# Swapping side chains on a minibinder for a Chitinimonas lipoprotein

The target, a lipoprotein from Chitinimonas: MKAAALIMMTLALTLAACGRDGSSYMNAKGAQRPEPVPEEKDADWRLYGQTPEFETKVSWASIGHKDRFGPPEYVYVWVWRKFAKDQEPPKGREYRNEFTRFALDCAKGSMASIAIERQDHEGERVKRSDVPGYQWEFDAVAKQTYMQDFFDQVCKIAREKAAVEGKDG

The starting minibinder, 83 residues long: MKFSDEGISLAGLYQLLQQFLSPESFLKIRELASKRFKQSKNPKIEEEFPKKVVKLLKEAKKNGTPPEEVYKLLLQILNSLKD

Structure prediction before any mutation:
């Protein structure tokens, strides 16, 4: 029963803190519409790493300071994890793809998972969970880790993009 | 993030390890674990390893354990698994 624990344990605290029913999207003052997963033709998905169990791709096009509702001091990015095998959560349908949106506080060295979307092998949405901005939980990025490498590269790309845009504009 | 030793998949565990290990140590642990599982006659070894690792990672997060130490502890867990 591998599916039961995945949802109850890791997802329960993070997704209970993250997830709201669809009405919370709509009821925020000014009708929140969640940031969509970028379409493949627009995302510029680049391979960041892989194991036999999954690939990790990062959307270069999504990297920047713009979010529909989040403050502009953070850097935002979409990350795509594609599994070699269907993942079987304890409740709900199997998924093959997991997209996570992160907010990075590049100045403080911390980041938060602010959205998760799961899709099946045909690309159909199985589940979407979003964290309202007042509930974002930033965790310090541990030094000398894979996650720090990811964090540093995304922050660098965001700075480089901003520098180019500033010169043009 | 809440850790749980109930039913975490191997893929989920490897994703979690990326928060604790350098890129090189992560890939090495994954390779060593794969080899260990293939050589084992214990049909529950892939279920037992994630449970032990989650316990380690809870302590590592609490204590701020550096990646090199986490790696060494993971090697100890791999070597302690029973066939």
């Amino acid at each position: 029963m591998k599916a039961a624990a995945l949802i109850m344990m890791t997802l329960a605290l993070t997704l209970a803190a993250c997830g709201r029913d669809g009405s919370s999207y709509m009821n925020a003052k000014g009708a929140q519409r969640p940031e969509p997963v970028p379409e493949e033709k627009d995302a510029d998905w680049r391979l960041y790493g892989q194991t036999p169990e999954f690939e990790t791709k990062v959307s270069w096009a999504s990297i920047g300071h713009k979010d529909r509702f989040g403050p502009p001091e953070y850097v935002y990015v979409w990350v795509w994890r594609k599994f070699a095998k269907d993942q079987e959560p304890p409740k709900g349908r199997e998924y093959r793809n997991e997209f996570t949106r992160f907010a990075l506080d590049c100045a403080k060295g911390s980041m938060a998972s602010i959205a998760i979307e799961r899709q099946d092998h045909e690309g159909e949405r199985v589940k979407r969970s979003d964290v309202p901005g007042y509930q974002w939980e930033f965790d310090a990025v541990a030094k000398q880790t894979y996650m720090q490498d990811f964090f540093d590269q995304v922050c660098k790309i965001a700075r480089e993009k901003a520098a180019v845009e500033g010169k043009d504009g | 993030m809440k850790f749980s030793d109930e039913g975490i998949s191997l893929a989920g565990l490897y994703q979690l390890l990326q928060q604790f290990l350098s890129p090189e140590s992560f890939l090495k642990i994954r390779e060593l674990a794969s080899k260990r599982f293939k050589q084992s006659k214990n049909p529950k070894i892939e279920e037992e390893f994630p449970k032990k690792v989650v316990k380690l990672l809870k302590e590592a997060k609490k204590n701020g354990t550096p990646p090199e130490e986490v790696y060494k502890l993971l090697l100890q867990i791999l070597n302690s698994l029973k066939d």

The binder meets the target mainly through its first two helices. Helix 1 lies against strands bearing target Phe54, Arg81 and Phe83. Helix 2 covers target Thr51, Pro52 and Glu53, and the stretch around the turn between the helices forms backbone hydrogen bonds with target Tyr146 and Met147.

All structures here, and all verdicts on whether a swap helps, harms or leaves binding alone, are computed rather than measured. Each mutant is built on the current lead, the best design so far, and compared with it.

## 1. Ala11 to Asp

Problem: Binder Ala11, in helix 1, rests against target Phe83. What happens when it becomes Asp?

Solution: Predicted affinity is far lower, and the starting design remains the lead. No reliable binding pose emerges, probably because a carboxylate pays heavily for shedding water beside an aromatic ring.

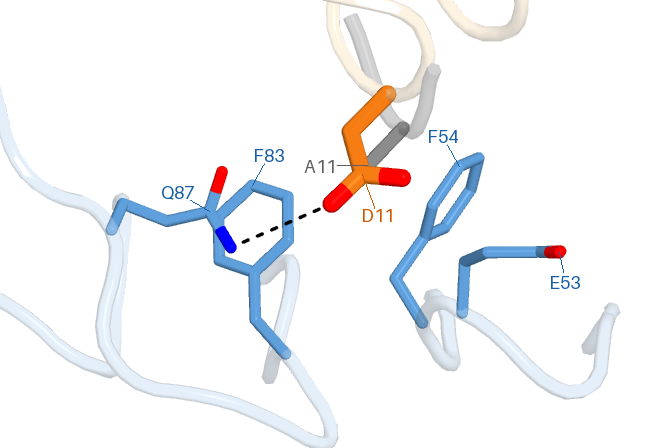
Ala11 to Asp near target Glu53, Phe54, Phe83 and Gln87, with the old side chain gray, the new one orange and target residues blue. The close-ups each come from a single predicted structure, whose polar contacts are dashed; the text counts only contacts that most of the models share.

## 2. Leu27 to Tyr

Problem: Binder Leu27, in helix 2, only grazes target Gln50 and Thr51. How does Tyr fare here?

Solution: The modelled interface improves, and this mutant becomes the current lead. Tyr27 lies against target Tyr146 and hydrogen-bonds to it, while binder Glu6 gains contact with target Pro90. The longer aromatic side chain likely reaches surface that Leu cannot.

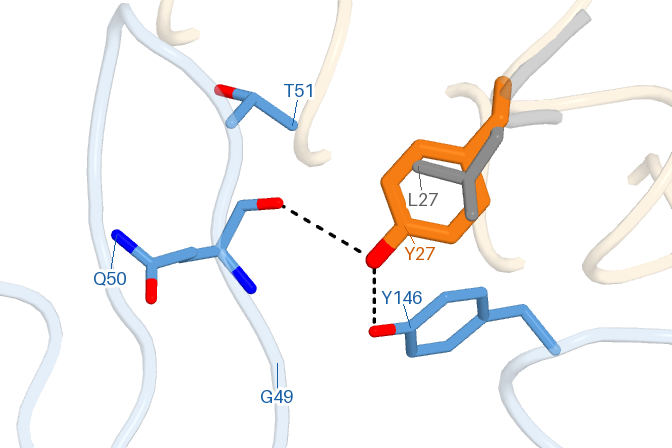
Leu27 to Tyr beside target Gln50, Thr51 and Tyr146.

## 3. Phe3 to Ile

Problem: Phe3, in the binder's opening loop, has no lasting contact with the target. Does a swap to Ile matter?

Solution: The mutant scores level with the current lead and is set aside. Ile3 finds no steady partner either. The pose shifts and binder Gln15 loses its hydrogen bond to target Arg81, which suggests that this bond is dispensable.

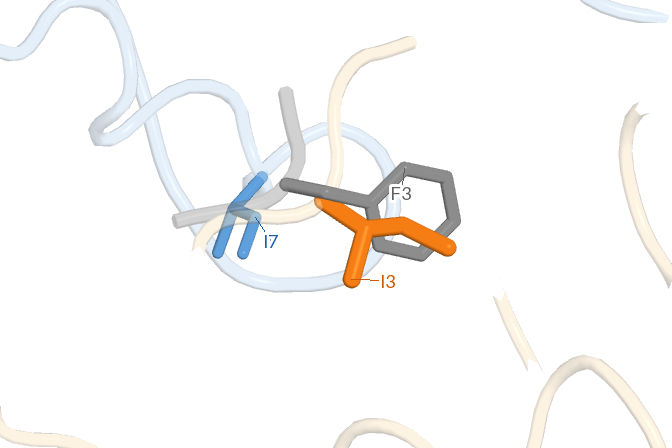
Phe3 to Ile, shown with target Ile7.

## 4. Glu6 to Thr

Problem: Binder Glu6, in the same loop, leans on target Pro90. What does the shorter, uncharged Thr do?

Solution: By the model, the mutant is far less likely to bind, so Glu6 stays. The binder can no longer be placed with confidence. The contacts do not explain this, since the starting design manages without the Pro90 contact.

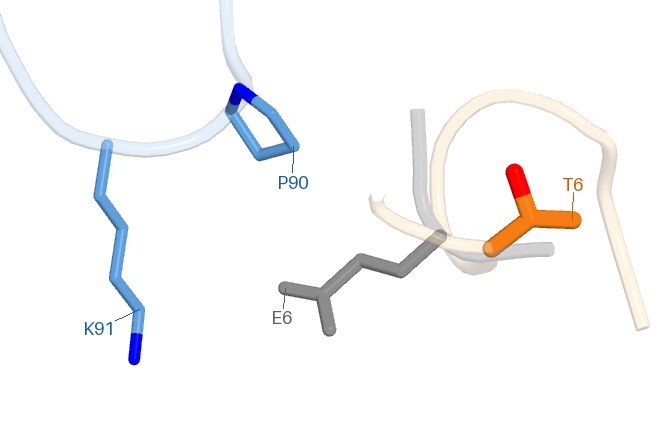
Glu6 to Thr, laid onto the earlier pose, near target Pro90 and Lys91.

## 5. Gly12 to Asp

Problem: Binder Gly12, in helix 1, just brushes target Gln87. What follows from putting Asp there?

Solution: Predicted affinity is higher, and Asp12 joins Tyr27 in the current lead. It forms a salt bridge with target Arg81 in a shifted pose, which gives up the contact of binder Glu6 with target Pro90 and the hydrogen bond of binder Tyr27 to target Tyr146. Charge pairing is the likely benefit: this Asp has a positive partner, whereas position 11 faces a nonpolar ring.

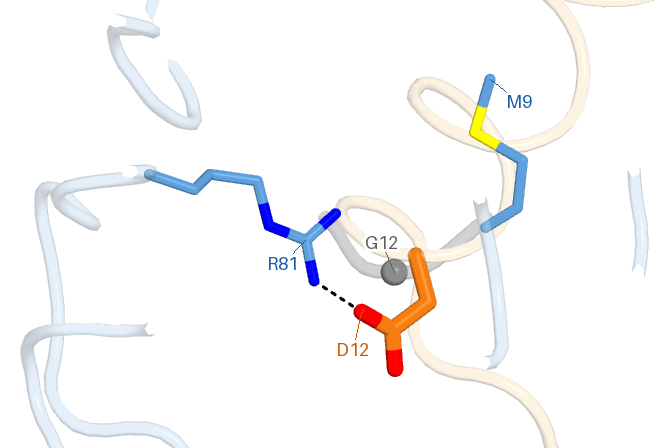
Gly12 to Asp with target Met9 and Arg81.

## 6. Phe3 to Leu

Problem: In the current lead, binder Phe3 now sits against target Leu6. How does Leu compare at this loop position?

Solution: Predicted affinity is about the same, and Phe3 is retained. The pose moves, leaving Leu3 in faint contact with target Leu13. With Ile and Leu both tolerated, the aromatic ring appears unnecessary.

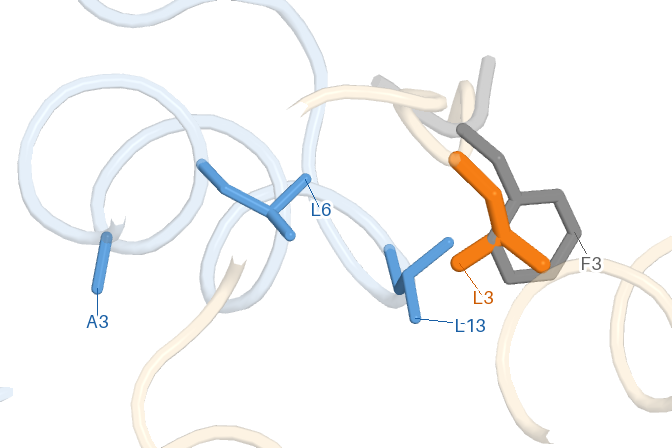
Phe3 to Leu among target Ala3, Leu6 and Leu13.

## 7. Leu21 to Gln

Problem: Binder Leu21, in the loop between helices 1 and 2, shares a backbone hydrogen bond with target Tyr146. What if its side chain becomes Gln?

Solution: The mutant scores far below the current lead and is dropped. It has no dependable pose. Gln offers the same backbone atoms, so the cause may be indirect: Leu could help the binder's own hydrophobic packing hold this turn in shape.

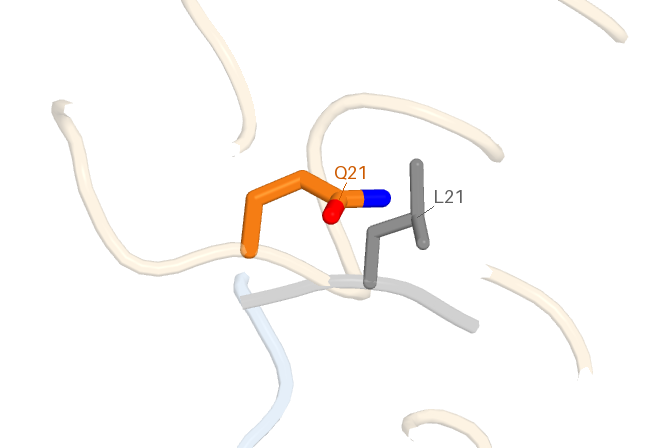
Leu21 to Gln, laid onto the earlier pose, with no target residue close enough to draw.

## 8. Gln15 to Tyr

Problem: Binder Gln15, in helix 1, lies along target Arg81 and hydrogen-bonds to it. What comes of a swap to Tyr?

Solution: The modelled interface holds about even, and the lead is unchanged. Tyr15 presses on target Phe54 and Arg81. In the altered pose, binder Tyr27 regains its hydrogen bond to target Tyr146, and binder Lys61 forms a salt bridge with target Asp139. These gains may simply offset the lost hydrogen bond and the cost of fitting a bulky ring.

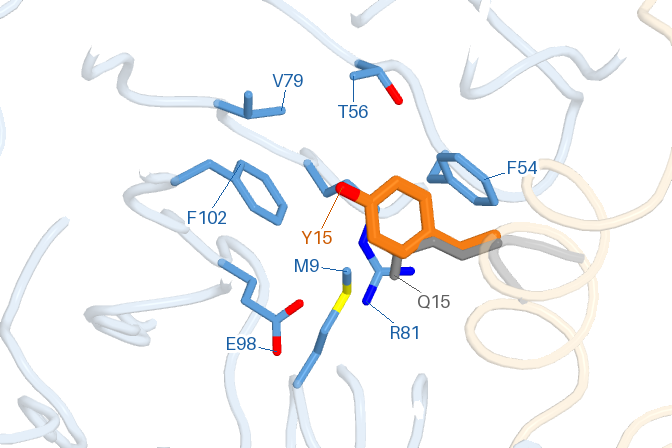
Gln15 to Tyr amid target residues including Phe54, Arg81 and Phe102.

## 9. Ser4 to Met

Problem: Ser4, in the binder's opening loop, has no regular partner on the target. Does the longer, nonpolar Met change anything?

Solution: By the model, binding is about as likely as before, and Ser4 stays. Although the pose shifts, Met4 also makes no steady contact, so its hydrophobic surface seems to go unused.

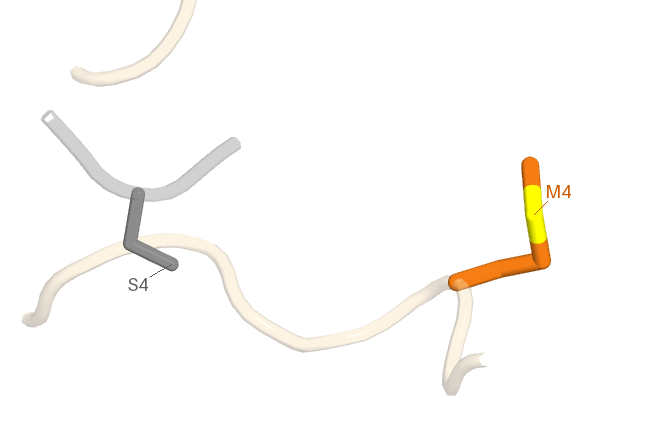
Ser4 to Met, with the old binder laid onto the new pose and no target residue near enough to show.

## 10. Phe20 to Asn

Problem: Binder Phe20, at the end of helix 1, makes only glancing contact with target Thr145. How does the small, polar Asn do?

Solution: The modelled interface deteriorates sharply, and Phe20 is kept. Asn20 still skims Thr145, and the shifted pose adds contact between binder Ala11 and target Phe54. These contacts do not account for the drop. Like its neighbor Leu21, Phe20 may support the binder's own fold.

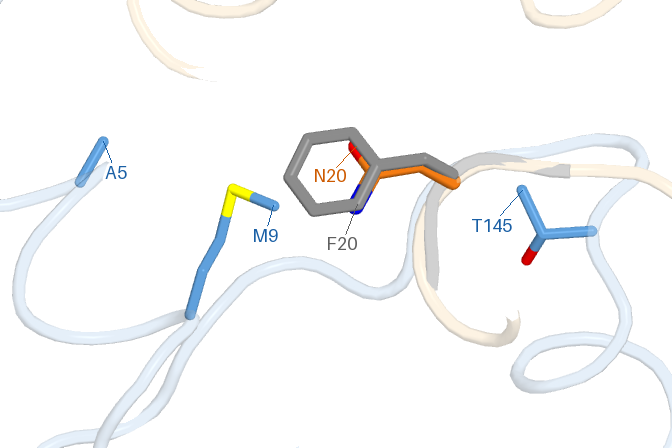
Phe20 to Asn near target Ala5, Met9 and Thr145.

## 11. Gln15 to Ile and Gln19 to Tyr

Problem: In binder helix 1, Gln15 touches and hydrogen-bonds to target Arg81, while Gln19 rests on target Met147. What happens when they become Ile and Tyr, respectively?

Solution: The mutant scores above the current lead and replaces it. Ile15 nestles against target Phe54, Arg81 and Phe83, and Tyr19 stays on Met147. Binder Gln18 also settles against Met147 and binder Lys61 against target Ala4, although binder Asp12 loses its salt bridge to Arg81. Fuller nonpolar packing plausibly outweighs the lost polar bonds, but neither swap can be credited alone.

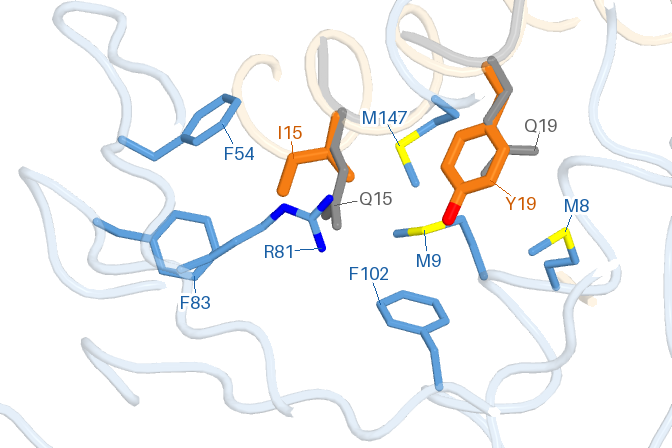
Gln15 to Ile and Gln19 to Tyr with target residues including Phe54, Arg81, Phe83 and Met147.

## 12. Ile15 to Val and Arg30 to Phe

Problem: Binder Ile15 contacts target Phe54, Arg81 and Phe83. Binder Arg30, in helix 2, lies across target Thr51 and Pro52 and forms a salt bridge with Glu53. What is the effect of Val at 15 together with Phe at 30?

Solution: Predicted affinity is much lower, and neither swap is carried forward. Val15 no longer reaches Phe83, and Phe30 touches Thr51, Pro52 and Glu53 with no charge to offer. The pose shifts, and binder Lys61 leaves target Ala4. The lost salt bridge, the reduced packing or both could be responsible.

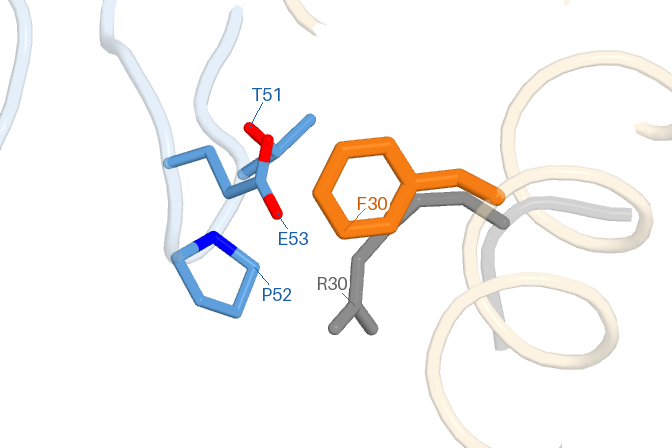
Arg30 to Phe beside target Thr51, Pro52 and Glu53.

## 13. Ser4 to Asp and Lys38 to Ser

Problem: Neither Ser4 in the binder's opening loop nor Lys38 in its helix 2 steadily touches the target. Do Asp4 and Ser38, which make the binder more negative, have an effect?

Solution: The mutant scores about even with the current lead, which stands. Neither new residue engages the target, and a change of pose separates binder Lys61 from target Ala4. Charge at these positions seems to matter little.

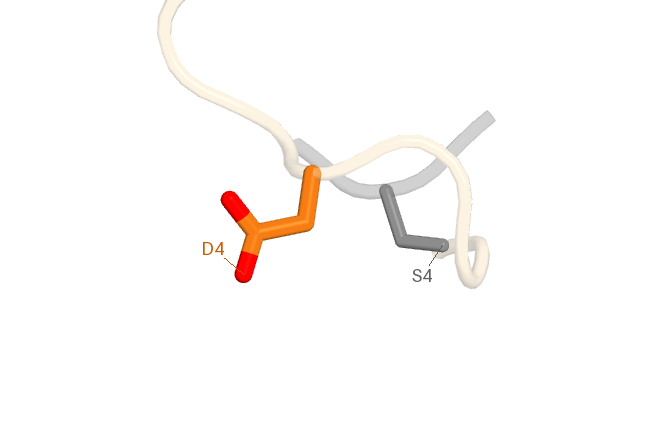
Ser4 to Asp, with no target residue within drawing range.

## 14. Ser9 to Glu

Problem: Binder Ser9, just before helix 1, lightly touches target Gln87. What difference does Glu make?

Solution: Predicted affinity is essentially unchanged, so Ser9 remains. Glu9 hydrogen-bonds to the backbone of target Glu88, while binder Lys61 loses target Ala4. A hydrogen bond at the rim of an interface competes with water, which may explain the lack of gain.

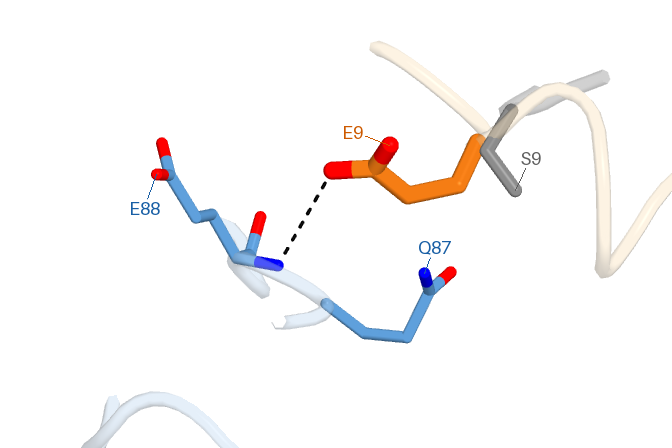
Ser9 to Glu next to target Gln87 and Glu88.

## 15. Leu10 to Trp

Problem: Binder Leu10, in helix 1, has marginal contact with target Glu53. How does the much larger Trp fare?

Solution: The modelled interface deteriorates, and Leu10 stays. Trp10 finds no steady target contact, and the pose shifts. Binder Arg30 gains packing against Glu53, but binder Gln18 loses its backbone hydrogen bond with target Tyr146, binder Lys61 parts from target Ala4, and binder Asp12 nears the like-charged target Glu98. The added bulk probably nudges helix 1 into a poorer position.

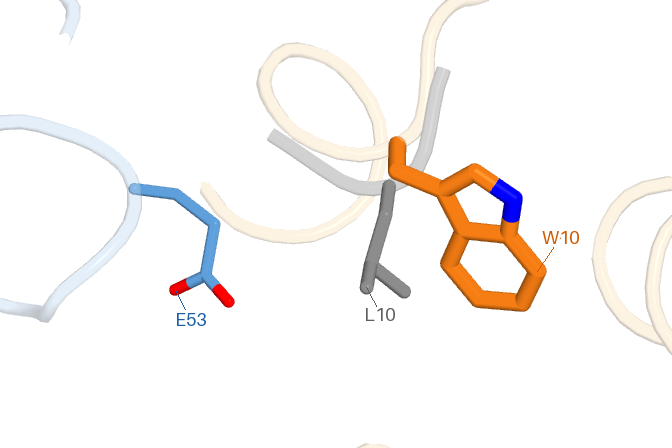
Leu10 to Trp near target Glu53.

## 16. Tyr14 to Trp and Leu16 to Gly

Problem: In binder helix 1, Tyr14 lies against target Glu53 and Phe54, while Leu16 has no consistent target contact. What results from Trp at 14 and Gly at 16?

Solution: The model finds this mutant less likely to bind, and the current lead stays. Trp14 keeps both contacts and adds a hydrogen bond to Glu53, but the pose moves and binder Lys61 loses target Ala4. Gly may destabilize the helix, or Trp may fit awkwardly; the paired swaps leave this open.

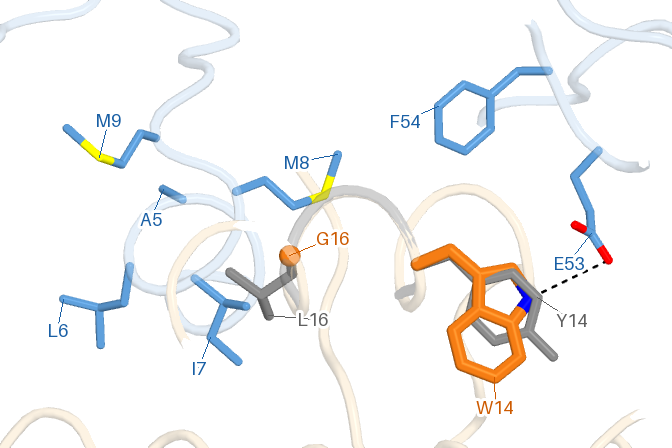
Tyr14 to Trp and Leu16 to Gly with target Ala5 through Met9, Glu53 and Phe54.

## What the target wants

The best design is mutant 11, which scores far above the start. It carries Gly12 to Asp, Gln15 to Ile, Gln19 to Tyr and Leu27 to Tyr, and its interface is predicted with confidence.

Its sequence: MKFSDEGISLADLYILLQYFLSPESFYKIRELASKRFKQSKNPKIEEEFPKKVVKLLKEAKKNGTPPEEVYKLLLQILNSLKD

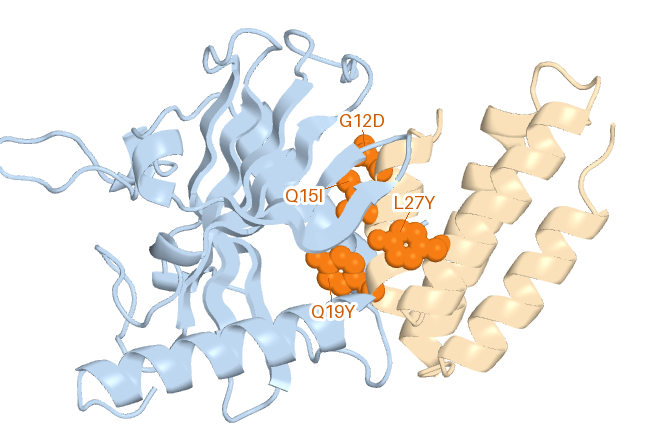
The final complex, with the target pale blue, the binder pale orange and side chains that differ from the start as orange spheres.

Along binder helix 1, the predictions favor nonpolar packing over target Phe54, Arg81 and Phe83, supplied by a small Ala11, an aromatic Tyr14 and a branched Ile15. Ile15 is favored in combination with binder Tyr19, which covers target Met147. Asp is preferred to Gly at binder position 12, although its salt bridge does not persist in the final design.

Target Tyr146 is the other hub. Binder Gln18 and Leu21 hydrogen-bond to its backbone, and binder Pro23, Phe26 and Tyr27 gather around it, with Tyr preferred to Leu at 27. Nearby, binder Arg30 supplies a positive partner for target Glu53 and looks worth keeping, though it is never swapped alone.

In the binder, the predictions argue against an acid at 11, polar amides in place of Phe20 or Leu21, Trp at 10 and, for unclear reasons, Thr at 6. They also disfavor Val15 with Phe30, and Trp14 with Gly16. Swaps at 3, 4, 9 and 38 change little. Overall, they favor well-fitted nonpolar contacts and a hydrophobic turn between the first two helices, while an extra hydrogen bond is no guarantee of higher predicted affinity.